# Reading a binder edge: replacements against RuvC

The target is crossover junction endodeoxyribonuclease RuvC, from Bacteria candidate phyla.

Target sequence: MRILGIDPGLATTGFAVLEVQNGTKKLLTTGVIRTAKNLNLSERLKEIYKDIQAIIKEYKPNTCAIEQIFFSKNITTGIQVSHARGVVLLALEQASVPYQEFSPSAMKRLLTGNGKADKKSIQKMLCLELGLKSVPKPDDAADALSLALCLSSTLR

Starting binder, a 75-residue minibinder: MLPPVEVRRDDRPDYRVVEYAVGTFEELGAFLEEADRQAAERGERPDLVIASNRPNPDDDRRPWRLTLRYRPADQ

Every structure and every outcome here is computed; a change in binding is a model's forecast, and nobody has measured it.

## Aspartate 36 to glutamate

Let's begin on the binder's first helix. Asp36 only grazes the target's Arg34, and the replacement keeps the negative charge but adds length. Binder with glutamate at 36: a stronger predicted hit than the starting design. Glu36 now forms a salt bridge with Arg34, probably because the longer acid reaches the arginine better. This candidate becomes the running best.

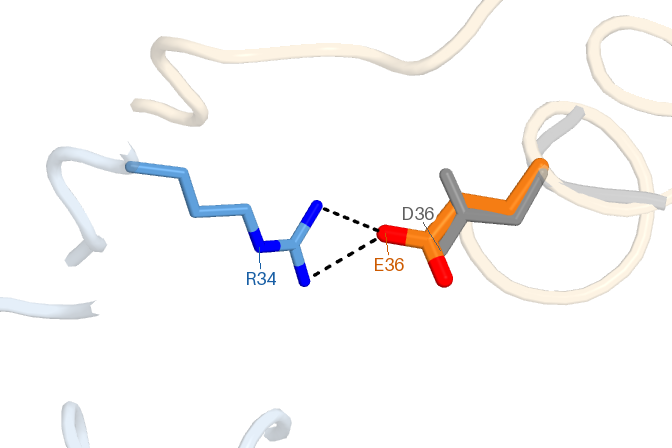
Aspartate 36 to glutamate beside the target's Arg34, with the old side chain in gray, the new one in orange and the target in blue. Dashes in these pictures mark polar contacts in a single prediction; some don't hold up in repeat predictions, and the text doesn't count them.

## Arginine 45 to glutamine, aspartate 47 to leucine, serine 52 to methionine

Now three replacements on the binder's third strand. Arg45 lies against the target's Arg34, like charge near like. Asp47 pairs with Arg34 through the backbone, but sits close to the target's Glu47, another acid. Ser52 hydrogen-bonds to the target's Thr29 and Tyr59. When the three are modeled together, the complex is predicted to be destabilized. Gln45 and Leu47 still rest on Arg34, and both charge clashes are gone. Met52, however, merely brushes Leu28, Thr29 and Tyr59. Losing the polar serine may be part of the cost, though the three changes can't be separated. The running best stays.

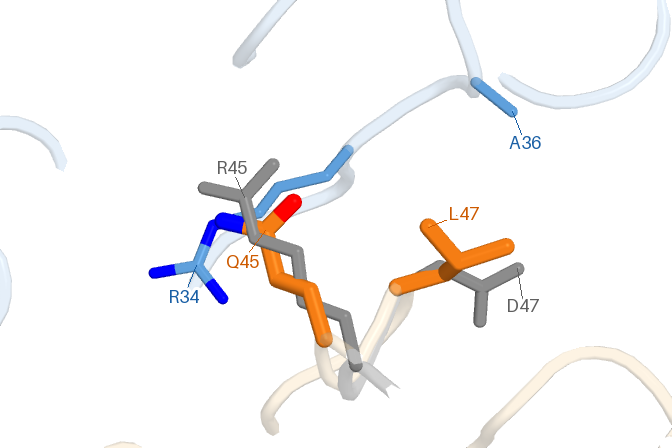
Arginine 45 to glutamine and aspartate 47 to leucine, near the target's Arg34 and Ala36.

## Glutamate 36 to aspartate, leucine 48 to alanine, arginine 69 to isoleucine

This candidate puts aspartate back at 36. It also trims Leu48, a strand 3 residue packed on the target's Ile33 and Asp51, and removes the charge of Arg69, a strand 4 residue in a salt bridge with Asp51. Set against the running best, its predicted binding is far inferior. The model can't place the complex reliably, so there are no new contacts to read. Less greasy surface and a lost charge pair could both contribute; no single change can be blamed. The running best is unchanged.

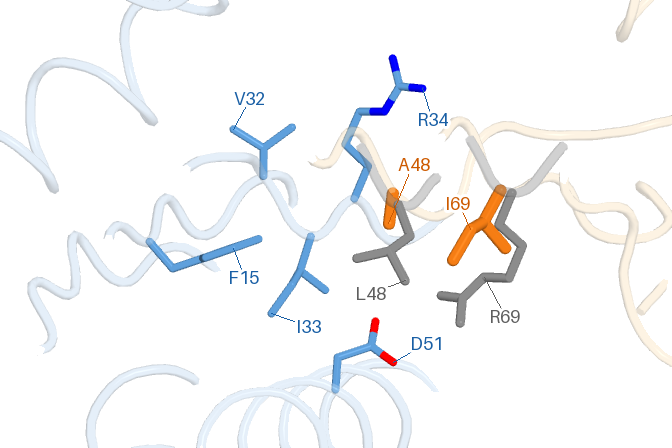
Leucine 48 to alanine and arginine 69 to isoleucine, with the target's Phe15, Val32, Ile33, Arg34 and Asp51.

## Proline 46 to isoleucine

Pro46, on strand 3, gives the target's Arg34 a hydrogen bond through its backbone. The model says isoleucine here leaves the interface intact, with predicted binding about the same. Ile46 keeps that backbone bond, which may be why little changes. Nearby, the binder's Arg45 shifts from Arg34 to the target's Ala36, and Asp74 gains a backbone hydrogen bond to Asn38. The candidate isn't carried forward.

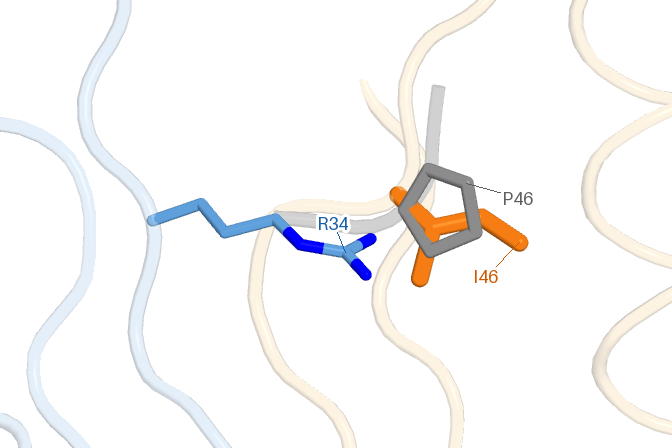
Proline 46 to isoleucine, beside the target's Arg34.

## Phenylalanine 25 to tryptophan, glutamate 36 to leucine, valine 49 to leucine

Back to the helix, where Phe25 packs on the target's Leu27, Thr30, Leu132 and Pro136. Glu36 holds its salt bridge with Arg34, and Val49, on strand 3, packs on Val32 while pairing with it through the backbone. The short version for this trio: likely much worse binding. Trp25 keeps all of Phe25's packing and adds hydrogen bonds to Ser134, and Leu49 keeps Val49's contacts. Leu36, though, has no steady partner, as expected for a side chain without charge. The binder's Pro46 and Arg71 also lose their bonds to the target's Arg34 and Glu47. The shares of blame remain unknown, and the running best stands.

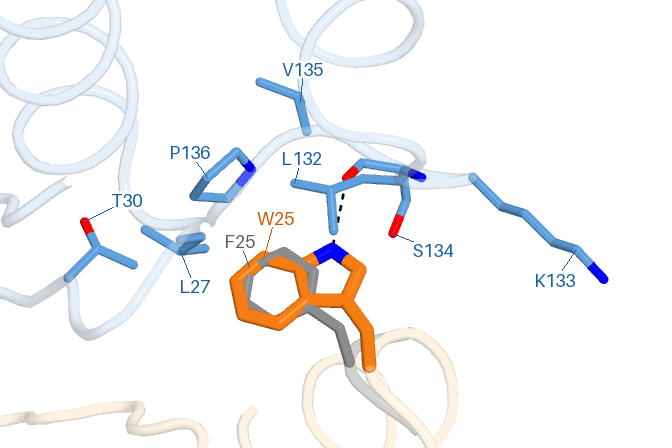
Phenylalanine 25 to tryptophan, among target residues including Leu27, Thr30, Leu132, Ser134 and Pro136.

## Leucine 48 to arginine, isoleucine 50 to alanine, alanine 51 to isoleucine

Three neighbors on strand 3 change at once. Leu48 packs on the target's Ile33 and Asp51, Ile50 packs on Phe15, and Ala51 pairs through its backbone with Thr29 and Thr30. As a result of these replacements, affinity toward the target is predicted to be lost. Ile51 keeps the backbone pairing and adds packing on Thr30. Arg48 and Ala50 make only glancing contacts. Alanine is probably too small to replace isoleucine's cover on Phe15, but the trial doesn't isolate it. The running best holds.

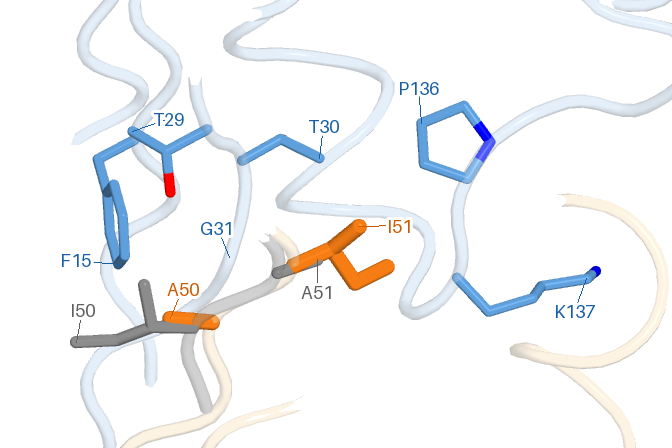
Isoleucine 50 to alanine and alanine 51 to isoleucine, with the target's Phe15, Thr29, Thr30, Gly31, Pro136 and Lys137.

## Valine 49 to serine, alanine 51 to threonine, asparagine 53 to leucine

Staying on strand 3, all three old residues pair with the target through their backbones: Val49 with Val32, Ala51 with Thr29 and Thr30, Asn53 with Leu28. Val49 also packs on Val32. Binder with serine, threonine and leucine here: a far weaker predicted hit than the running best. No dependable pose emerges, so the new contacts are unknown. Serine offers less greasy surface than valine, a plausible but unproven part of the loss. Nothing is carried forward.

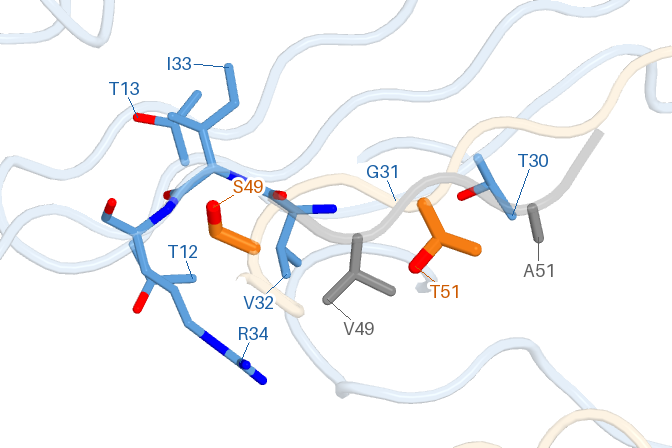
Valine 49 to serine and alanine 51 to threonine, laid onto the earlier design's pose near target residues including Thr30, Gly31, Val32 and Arg34.

## Arginine 45 to isoleucine, isoleucine 50 to methionine, arginine 71 to tyrosine

Arg45 packs on the target's Arg34 despite the matching charge. Ile50 covers Phe15. Arg71, on strand 4, makes a salt bridge with the target's Glu47. When all three are replaced, the modelled complex is strongly destabilized. Again the pose can't be trusted, so the contacts don't tell us why. One reasonable suspicion is Arg71, since tyrosine can't supply its positive charge. The running best stays put.

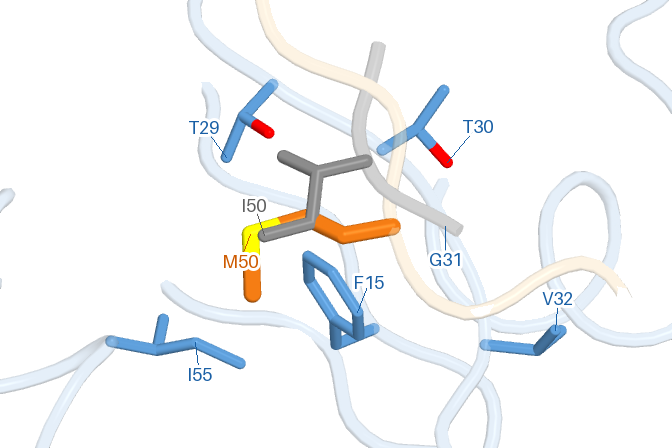
Isoleucine 50 to methionine, with the target's Phe15, Thr29, Thr30, Gly31, Val32 and Ile55.

## Alanine 51 to asparagine

One replacement this time. Ala51 sits mid-strand, its backbone bonded to the target's Thr29 and Thr30. The asparagine variant is set against the running best, and its predicted binding is nearly indistinguishable. Asn51 keeps the backbone bonds, packs on Thr30, and uses its side chain to hydrogen-bond to the backbone of Thr30 and Lys137. Elsewhere, Phe25 lets go of Thr30, Ser52 of Thr29 and Trp64 of Leu27. Perhaps the gains and losses cancel. The running best remains.

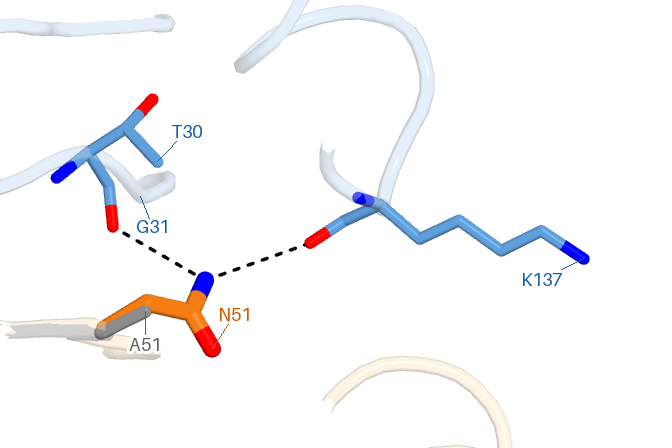
Alanine 51 to asparagine, near the target's Thr30, Gly31 and Lys137.

## Glutamate 26 to alanine, arginine 45 to asparagine, proline 46 to leucine

Glu26, on the helix, packs on the target's Lys133 and hydrogen-bonds to the backbone of Lys133 and Ser134. Arg45 lies on Arg34, and Pro46 bonds to Arg34 through its backbone. The model says this combination greatly weakens the interface. Ala26 turns to Ser134 and loses Lys133, Asn45 barely meets Ala36, and Leu46 no longer holds the backbone bond. Alanine has no charge to offer a lysine, which may matter, but three changes share this result. The running best is kept.

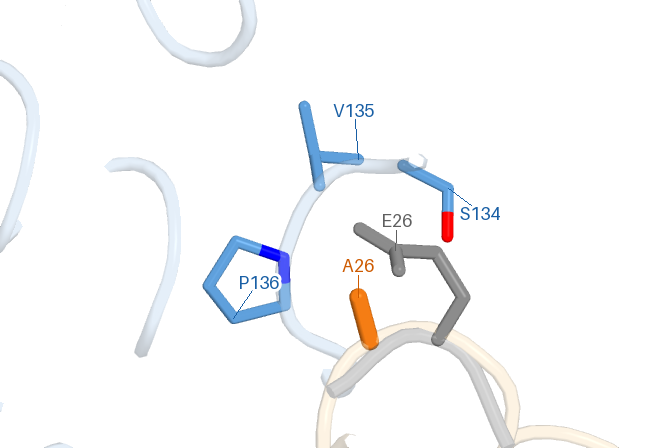
Glutamate 26 to alanine, with the old binder laid onto the new pose beside the target's Ser134, Val135 and Pro136.

## Alanine 51 to tyrosine

Position 51 again, now with a large aromatic in place of Ala51, whose backbone bonds to the target's Thr29 and Thr30. The short version for tyrosine: likely almost no change. Tyr51 keeps the backbone bonds, packs on Thr30, Pro136 and Lys137, and its side chain hydrogen-bonds to Lys137's backbone. Yet the binder's Phe25, Ser52 and Trp64 lose the same contacts they lost with asparagine. The new packing may simply pay for those losses. The running best doesn't move.

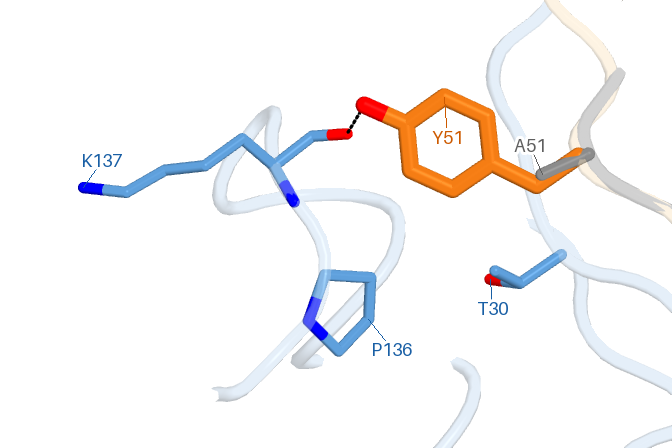
Alanine 51 to tyrosine, with the target's Thr30, Pro136 and Lys137.

## Leucine 32 to alanine

Leu32 is on the helix, just grazing the target's Lys137 and Pro138. As a result of trimming it to alanine, predicted affinity is neither clearly gained nor lost. Ala32 has no steady target contact, while the binder's Asn53 picks up packing on Leu28. The likely reading is that leucine contributed little here to begin with. The running best stays as it was.

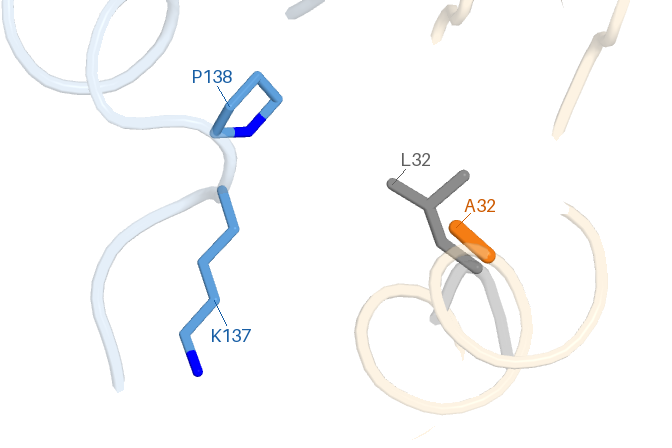
Leucine 32 to alanine, beside the target's Lys137 and Pro138.

## Phenylalanine 25 to arginine, glutamate 26 to leucine, glutamate 36 to alanine

Three helix positions change together. Phe25 packs on the target's Leu27, Thr30, Leu132 and Pro136; Glu26 engages Lys133 and Ser134; Glu36 has its salt bridge with Arg34. Binder with arginine, leucine and alanine here: a far weaker predicted hit than the running best. The pose is too uncertain to read. Still, a charge replaces a greasy side chain and two acids vanish near basic residues, a likely mismatch overall. The running best survives.

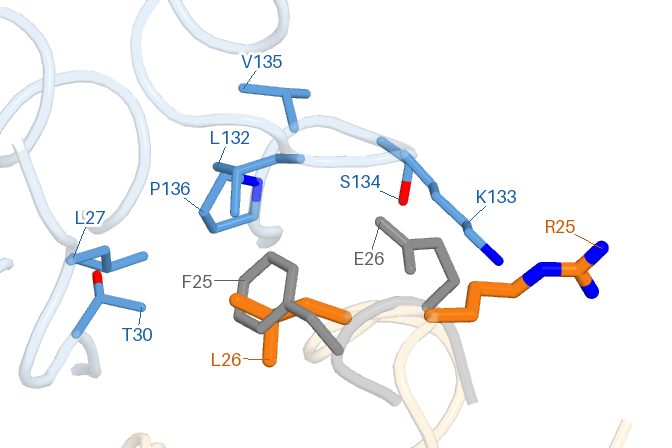
Phenylalanine 25 to arginine and glutamate 26 to leucine, with target residues including Leu27, Thr30, Leu132, Lys133 and Pro136.

## Glutamate 26 to isoleucine, aspartate 47 to glutamine, leucine 48 to arginine

Glu26 holds the target's Lys133 and Ser134. Asp47 pairs with Arg34 but faces the acidic Glu47, and Leu48 packs on Ile33 and Asp51. When these replacements are modeled, the complex is predicted to be heavily destabilized. There is no reliable pose to explain it. Glutamine does remove the acid-acid clash, so whatever relief that brings evidently isn't enough in this company. The running best is retained.

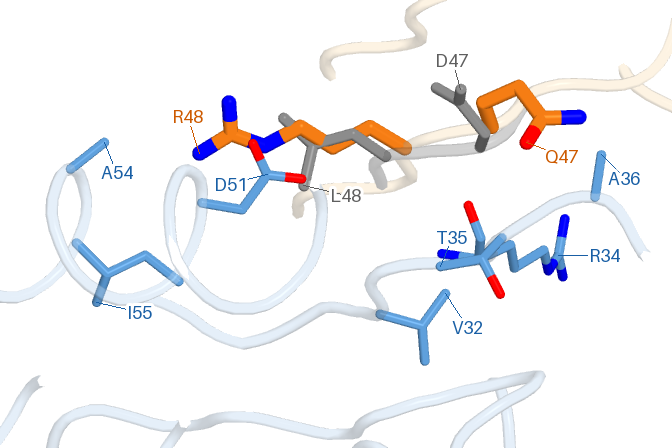
Aspartate 47 to glutamine and leucine 48 to arginine, near target residues including Val32, Arg34, Asp51 and Ile55.

## Phenylalanine 25 to leucine, proline 46 to isoleucine, aspartate 47 to asparagine

Here Phe25, with its broad packing on Leu27, Thr30, Leu132 and Pro136, becomes a smaller greasy residue. Pro46, backbone-bonded to Arg34, becomes isoleucine again. Asp47, paired with Arg34 and near the target's Glu47, loses its charge. Set against the running best, this candidate's predicted binding is superior. Leu25 keeps only Leu132 and Pro136, and Glu26 loses its hold on Lys133. Ile46 and Asn47 keep their backbone bonds to Arg34, Arg45 moves onto Ala36, and Asp74 bonds to Asn38. Removing the repulsion at 47 may help, but the trial can't assign credit. All three replacements enter the running best.

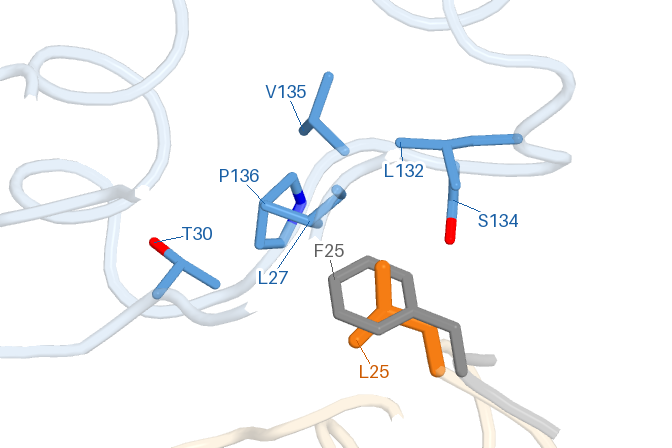
Phenylalanine 25 to leucine, with the target's Leu27, Thr30, Leu132, Ser134, Val135 and Pro136.

## Isoleucine 50 to valine, alanine 51 to proline, arginine 69 to tyrosine

From the new running best, Ile50 packs on the target's Phe15, Ala51 pairs with Thr29 and Thr30, and Arg69 bridges to Asp51. The model says these replacements weaken the interface severely. No trustworthy pose comes back. Proline lacks the backbone hydrogen that other residues can use in strand pairing, so it is a reasonable suspect, alongside the lost charge at 69. The running best is unchanged.

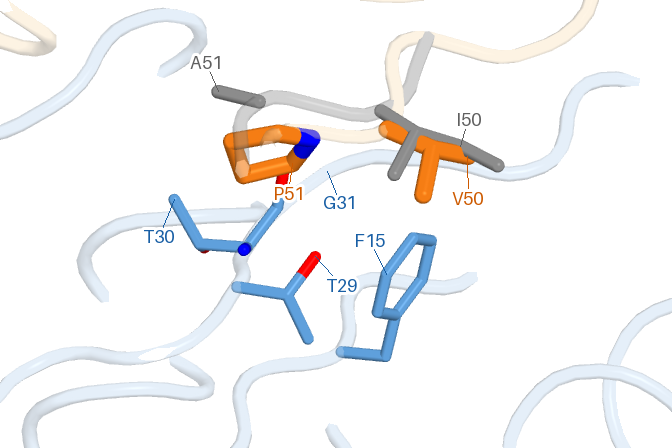
Isoleucine 50 to valine and alanine 51 to proline, laid onto the earlier design's pose near the target's Phe15, Thr29, Thr30 and Gly31.

## Valine 49 to tyrosine

A lone replacement at Val49, which packs on the target's Val32 and pairs with its backbone. The short version for tyrosine: likely much worse binding. On paper Tyr49 looks busy: it keeps the backbone pairing, packs on Gly31 and Pro138, and hydrogen-bonds to Lys137's backbone. But the binder's Leu25 loses Pro136, and Ile46 loses its backbone bond to Arg34. Tyrosine's bulk may be disturbing its neighbors. The running best stays.

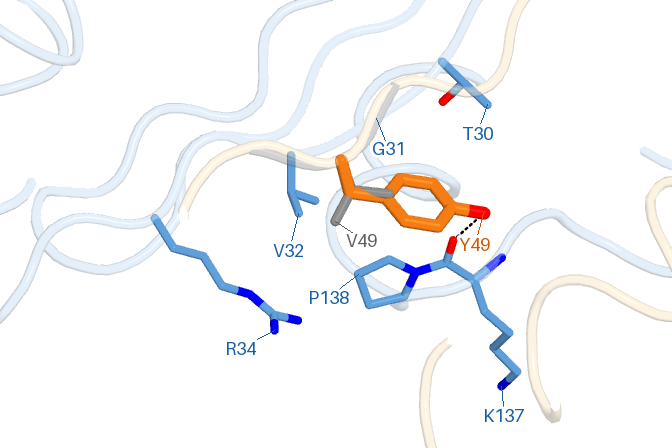
Valine 49 to tyrosine, with target residues including Gly31, Val32, Arg34, Lys137 and Pro138.

## Glutamate 26 to aspartate, asparagine 47 to glycine, isoleucine 50 to glycine

In the running best, Glu26 now just grazes the target's Ser134, Asn47 pairs with Arg34, and Ile50 covers Phe15. As a result of the three replacements, much of the predicted affinity is lost. Asp26 gains a hydrogen bond to Ser134, and Gly47 keeps its backbone pairing. Gly50 barely touches Phe15, and Leu25 loses its packing on Leu132 and Pro136. Glycine has no side chain to cover Phe15, a likely contributor, though not an isolated one. The running best stands.

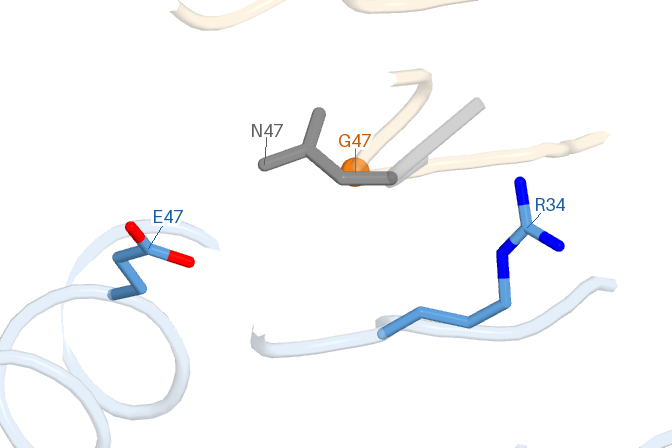
Asparagine 47 to glycine, near the target's Arg34 and Glu47.

## Arginine 45 to lysine, isoleucine 50 to valine, aspartate 74 to glycine

Arg45 packs on the target's Ala36, Ile50 on Phe15, and Asp74, in a loop, makes a backbone hydrogen bond to Asn38. Binder with lysine, valine and glycine here: a predicted hit comparable to the running best. Lys45 finds no steady contact, but Val50 still packs on Phe15 and Gly74 keeps the backbone bond. Valine probably retains enough greasy surface. The running best is kept.

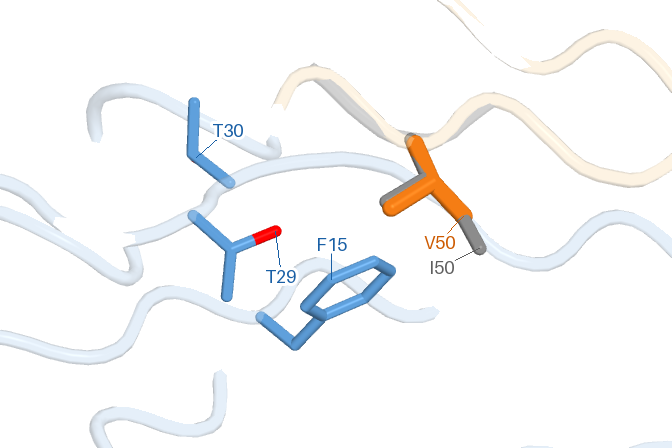
Isoleucine 50 to valine, with the target's Phe15, Thr29 and Thr30.

## The final design

The overall best is the candidate carrying Leu25, Glu36, Ile46 and Asn47, predicted to bind far better than the starting design.

Final sequence: MLPPVEVRRDDRPDYRVVEYAVGTLEELGAFLEEAERQAAERGERINLVIASNRPNPDDDRRPWRLTLRYRPADQ

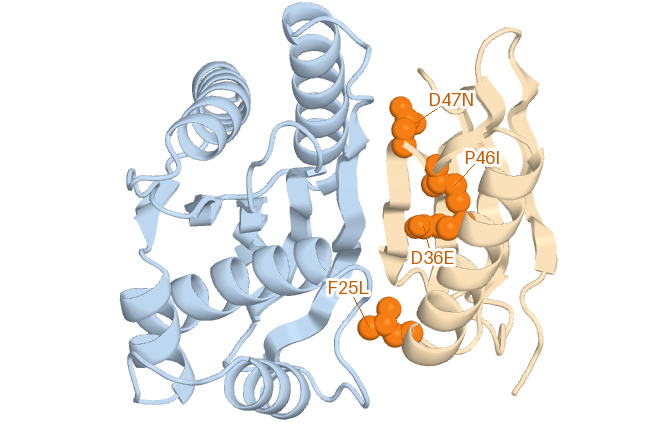
The whole final complex, target in pale blue and binder in pale orange, with side chains that differ from the start shown as orange spheres.

## What this target wants from a binder

The predictions favor a strand that pairs along the target's residues 28 to 34, with greasy side chains at binder positions 48, 49 and 50. Valine suits 49: tyrosine alone is much worse, and leucine and serine both appear in failing combinations. At 50, isoleucine or valine covers Phe15; alanine and glycine lose that packing in weaker combinations. Leucine looks preferable at 48, where alanine and arginine appear only in weaker candidates.

Charge matters around the strand. Glutamate at 36 is the clearest gain, opposite the target's Arg34. Arginines at 69 and 71 face Asp51 and Glu47, and every candidate replacing either one fares far worse, always with other changes. At 47, near Glu47, uncharged asparagine belongs to the best design, but leucine, glutamine and glycine sit in losing combinations, so shedding the acid is no guarantee.

On the helix, leucine at 25 is part of the winning set, while tryptophan and arginine come with large losses. Some positions are forgiving: 51 accepts asparagine or tyrosine, 32 accepts alanine, and 46 accepts isoleucine, each with little predicted change. What to avoid, then, is bulk at 49, lost cover on Phe15, and trading away well-matched charges. Where replacements came together, treat the lesson as a lead to test one change at a time.